# Interface edits in a minibinder against a bacterial Rieske ferredoxin

Target, a bacterial Rieske family ferredoxin: MNARLIDLCPATDWIDVCAVDDIDEEDVLRFDHAQRTYAIYRSADSAFFATDGLCSHEAIHLADGLVMDHVIECPKHNGRFDYRTGKALGAPVCVNLKTYPVRIEAGRVQLATEA

Starting binder, 79 residues: SRFVREMRRILRELQRGGTYREAVRELKALQRELREAEIEKRRRGATPEIEQHIRDLKELMDQFEALIRPMFRERRRNQ

The site on the target combines an acidic stretch (D21, D22 and D24 to D27) with a hydrophobic patch (L66, M68 and V71) bordered by D69, E73 and R80. The binder meets it with helices 2 and 3. All structures and binding outcomes here are computer predictions, not measurements. Each step makes one edit to the running best, initially the starting binder, and is compared with it.

## Borders of the hydrophobic patch

The first step, R69Y, replaces a helix 3 arginine that forms salt bridges with target E26 and D69 and lies against M68. With R69Y, the binder is predicted to grip the target far worse. It cannot be placed reliably on the target, probably because a neutral ring cannot pair with the two acids.

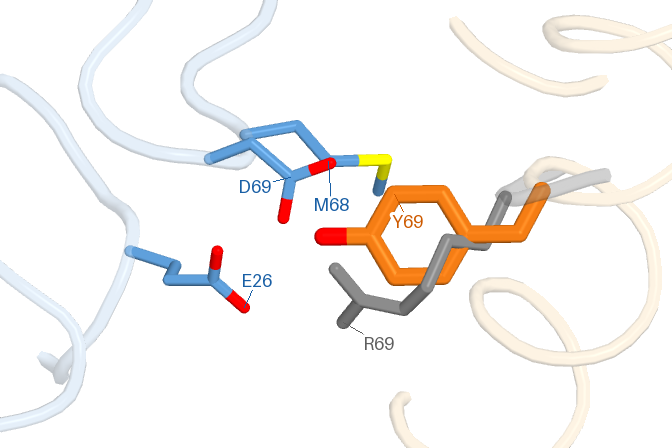
R69Y is overlaid on the earlier pose near target E26, M68 and D69, with the old side chain gray, the new one orange and target residues blue. Dashes in these pictures mark polar contacts in a single prediction; only those that persist from model to model count as bonds in the text.

Y20R replaces a helix 2 tyrosine that rests against target E73 and hydrogen-bonds to it. Following Y20R, the binder is expected to bind far more weakly. No dependable pose emerges. Although arginine could complement the charge of E73, the position may need the shape of the ring.

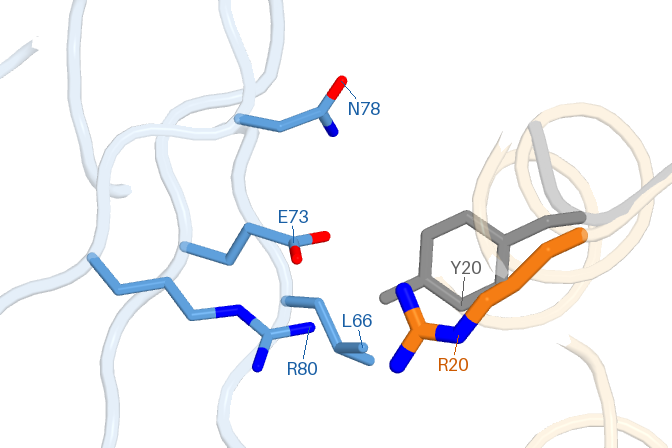
Y20R is overlaid on the earlier pose near target L66, E73, N78 and R80.

## Along helix 2

E38D shortens a binder glutamate that has no consistent contact with the target. The predicted binding call for E38D is essentially no change, and the edit is not kept. The aspartate sits near the like charge of target D24, and binder R35 loses its contacts with target V28 and L29. Exchanging one acid for another plausibly leaves the electrostatics much the same.

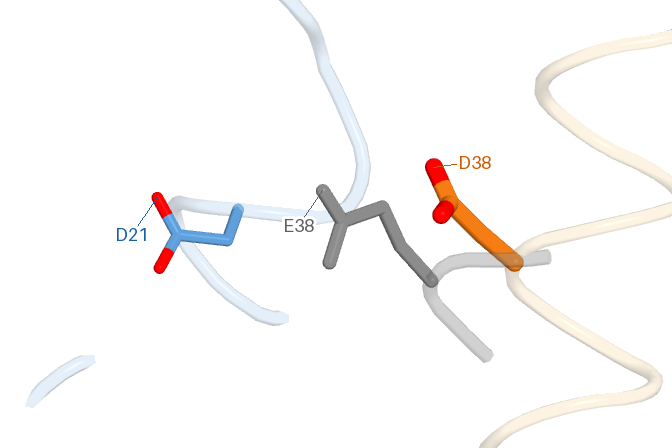
E38D is shown with target D21.

V24S replaces a binder valine that sits against target L66. With V24S, the modelled grip is far worse. Serine only grazes L66, and although binder L27 now reaches that leucine, binder R21 loses its hydrogen bonds to the backbone of target P75 and K76. A small polar group is probably a poor cover for this hydrophobic spot.

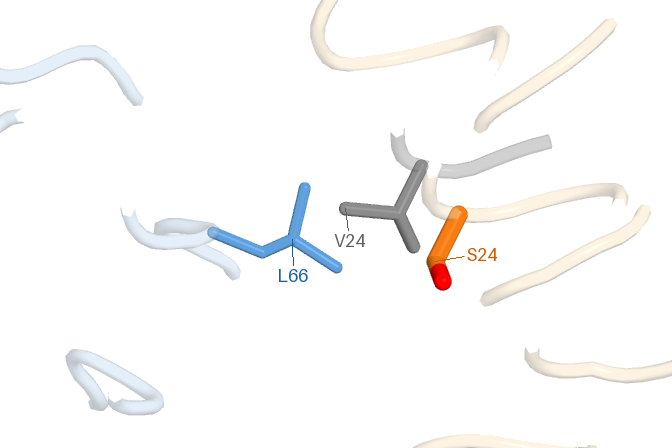
V24S is shown with target L66.

E38H returns to the binder glutamate that lacks a steady partner. Following E38H, the binder is predicted to bind more strongly, and this variant becomes the running best. Histidine makes only light contact with target D21 and D24, so the benefit may come mostly from removing a negative charge beside the acidic stretch.

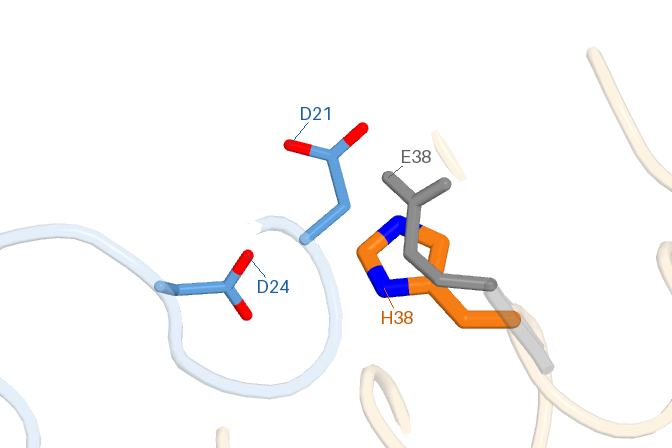
E38H is shown with target D21 and D24.

Q31F replaces a binder glutamine that hydrogen-bonds to the backbone of target E26 and leans on D27. The computed call for Q31F is a large loss. The binder's placement becomes uncertain. Phenylalanine cannot supply the hydrogen bond, and its bulky ring likely fits poorly on this polar surface.

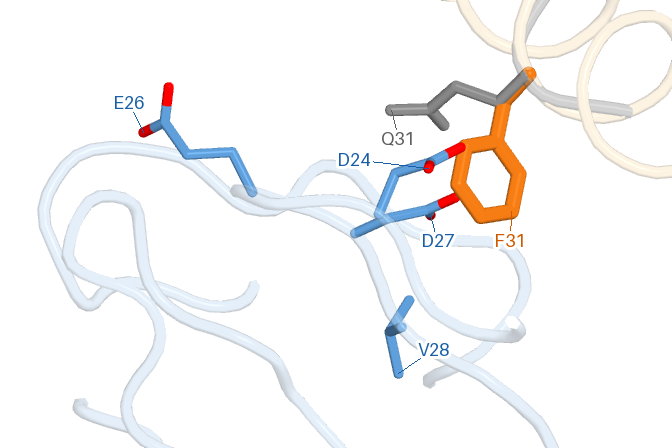
Q31F is overlaid on the earlier pose near target D24, E26, D27 and V28.

## Helix 3 opposite target E26

R69N revisits the binder arginine that spans target E26, M68 and D69. With R69N, the binder is expected to grip far worse. Again there is no reliable pose. Asparagine is polar but short and neutral, which suggests, as tyrosine does, that this position relies on charge and reach.

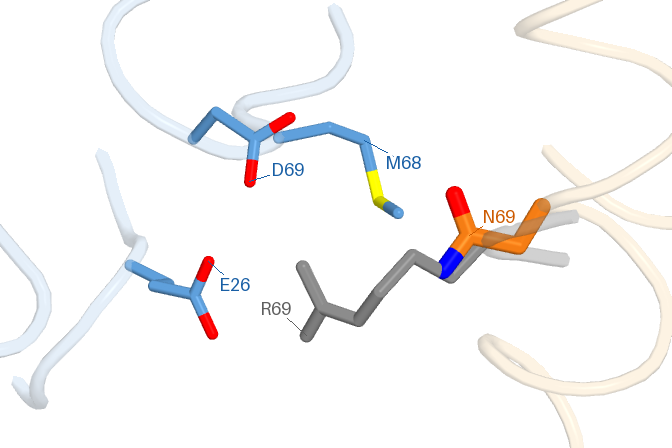
R69N is shown with target E26, M68 and D69.

E65K changes a binder glutamate lying close to target E26. Following E65K, predicted binding is stronger, and the edit joins E38H in the running best. Lysine forms a salt bridge with target E26, hydrogen-bonds to the backbone of E25 and lies along M68, while binder H38 settles against target D21. Turning repulsion into attraction is the likely cause.

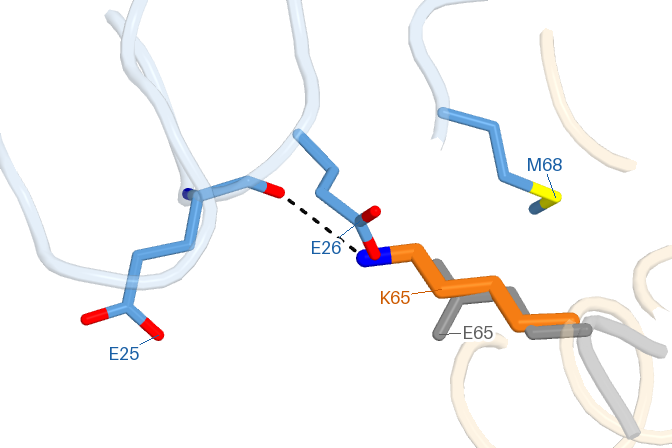
E65K is shown with target E25, E26 and M68.

## Helix 2 opposite target D21 and D22

H38N replaces the binder histidine now resting on target D21. The modelled call for H38N is about no change, so histidine stays. Asparagine only brushes D21. This supports the inference that avoiding an acid at position 38 matters more than having a ring.

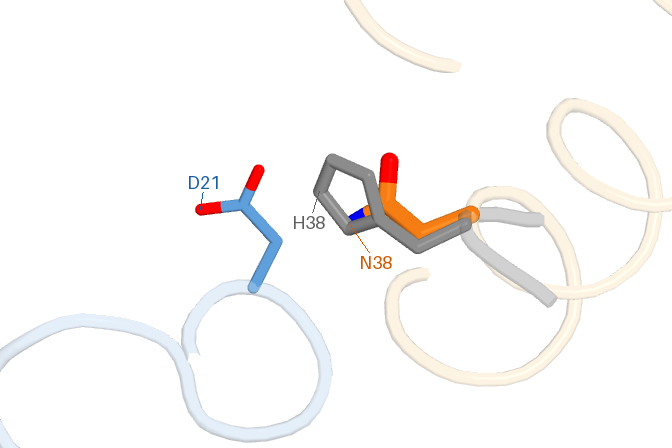
H38N is shown with target D21.

R42T replaces a binder arginine that forms a salt bridge with target D22. With R42T, the predicted grip is about the same, and arginine is retained. Threonine makes no lasting contact, and binder R35 and H38 lose their packing against target D22 and D21, respectively. This salt bridge appears to contribute little.

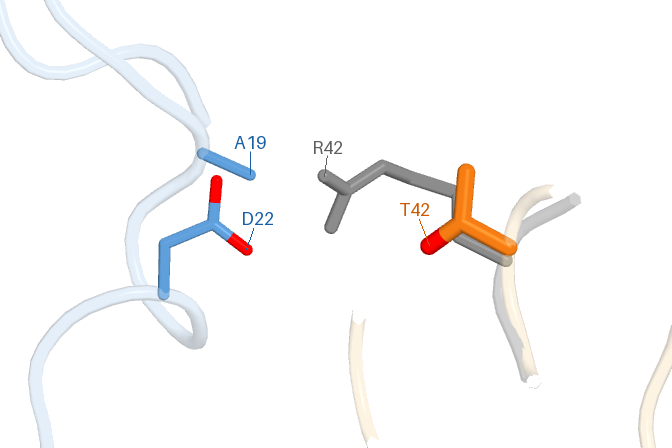
R42T is shown with target A19 and D22.

## Across the hydrophobic patch

F72D replaces a helix 3 phenylalanine that touches target L66, M68, D69, V71 and R80, with a backbone hydrogen bond to R80. Following F72D, the binder is computed to bind more weakly. Aspartate lies near the like charge of target E73. Binder K65 leaves target M68 and binder R73 loses its salt bridge, although binder Y20 gains contact with target L66 and binder R75 pairs with target E73. Lost hydrophobic cover and added repulsion probably outweigh those gains.

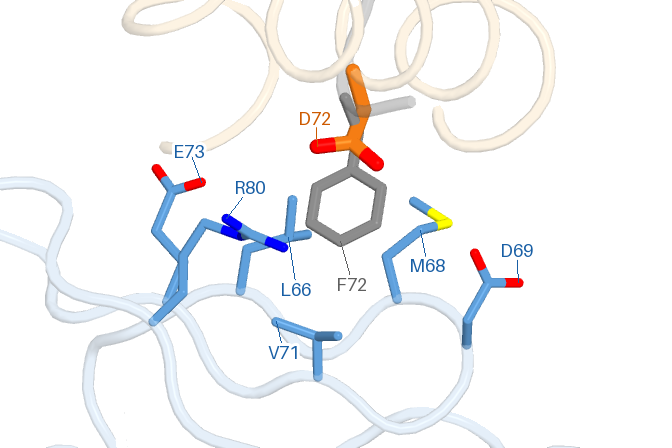
F72D is shown with target L66, M68, D69, V71, E73 and R80.

R69P puts proline in place of the binder arginine paired with target E26 and D69. The predicted call for R69P is a large loss. Proline holds no steady contact and the binder shifts: its K28 loses contacts with target D27, D64 and G65, while its L27 and Q31 meet target L66 and its H38 hydrogen-bonds to target D24. The missing arginine is the likely cause shared by all three edits here, and proline may also distort the helix.

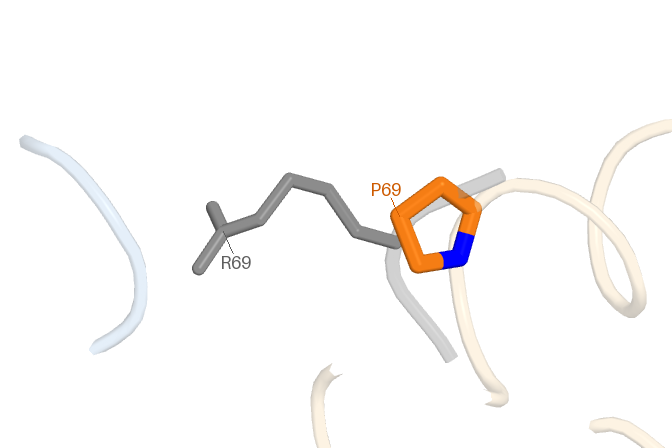
R69P is shown with the old binder overlaid on the new pose and no target residue near enough to draw.

V24E places an acid where the binder valine meets target L66. With V24E, the binder is predicted to grip worse. Glutamate still lies against L66 but brings its charge close to target E73. Together with the serine result, this suggests a preference for a nonpolar side chain.

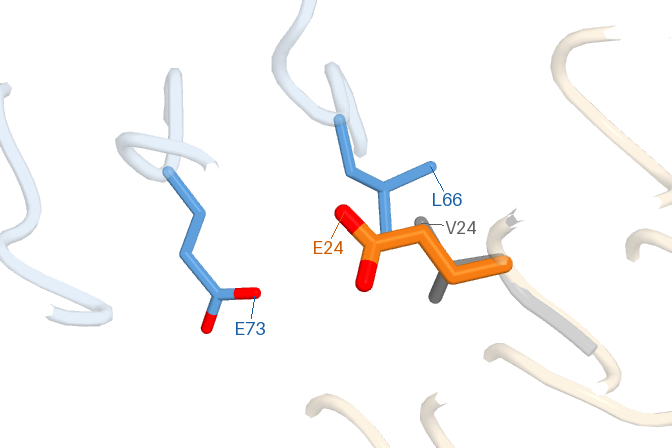
V24E is shown with target L66 and E73.

## The C-terminal part of helix 3

R76M replaces a binder arginine with no consistent target contact. Following R76M, the binder is expected to bind more strongly, and the edit enters the running best. Methionine rests against target R80 and binder Q79 gains a hydrogen bond to it, while binder F72 gives up its contacts with target L66 and R80. A neutral, flexible chain is plausibly a better neighbour for R80 than another positive charge.

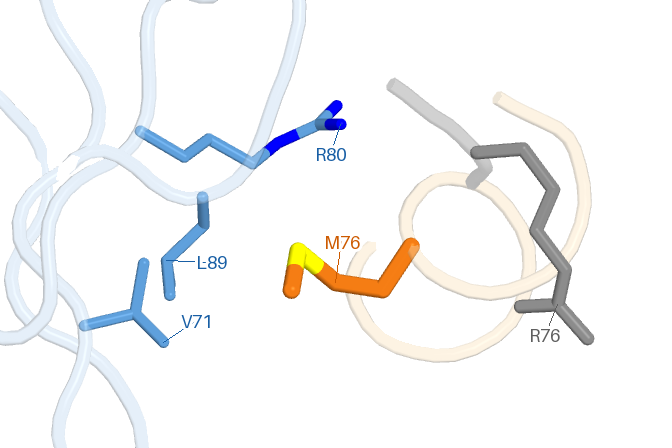
R76M is shown with target V71, R80 and L89.

R73D reverses the charge of a binder arginine that pairs with target D69. The computed call for R73D is roughly no change, and the edit is not carried forward. Aspartate sits near the like charge of D69. Binder K65 loses its hydrogen bond to target E25, binder R69 loses its bridge to target E26, and binder F72 trades target D69 for L66. These contacts do not explain the tolerance.

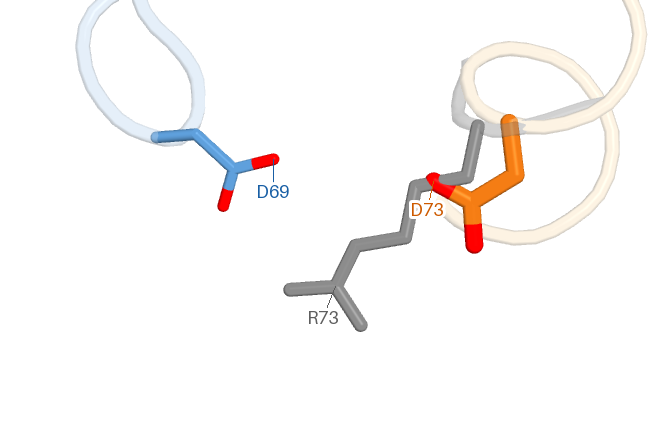
R73D is shown with target D69.

F72M replaces the binder ring that now covers target M68, D69 and V71. With F72M, the modelled grip is worse. Methionine touches target L66 and M68, and binder M76 picks up target V71. Since both aspartate and methionine fall short, the broad aromatic face may matter beyond hydrophobicity alone.

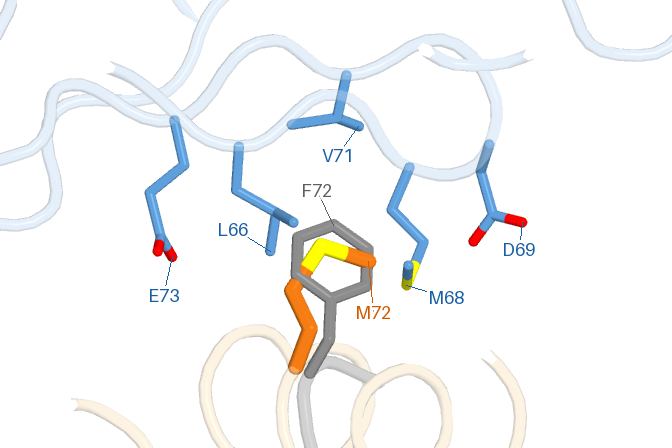
F72M is shown with target L66, M68, D69, V71 and E73.

## The whole interface

The best design overall is E38H+E65K+R76M, which is predicted to bind far better than the start.

Its sequence: SRFVREMRRILRELQRGGTYREAVRELKALQRELREAHIEKRRRGATPEIEQHIRDLKELMDQFKALIRPMFRERMRNQ

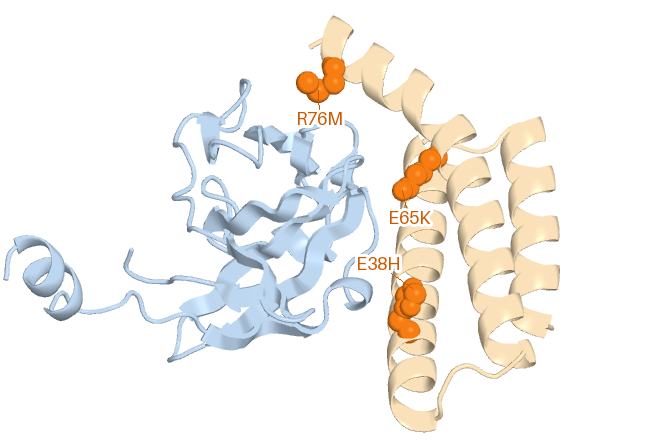
The final complex shows the target in pale blue and the binder in pale orange, with the side chains of E38H+E65K+R76M as orange spheres.

Against the target's acidic stretch, the predictions favor positive or neutral polar side chains on the binder: arginine at 69, lysine at 65, glutamine at 31, and histidine or asparagine at 38. Binder K28 and R35 also make extensive contacts there, though no edit tests them. Around the hydrophobic patch, they favor a nonpolar valine at binder position 24, aromatic rings at 20 and 72, and methionine at 76 beside target R80. Binder positions 42 and 73 tolerate the replacements tried.

The predictions disfavor acids at binder positions 24, 38, 65 and 72, serine at 24, a bulky ring at 31, giving up the ring at 20 or 72, and every tested replacement of R69.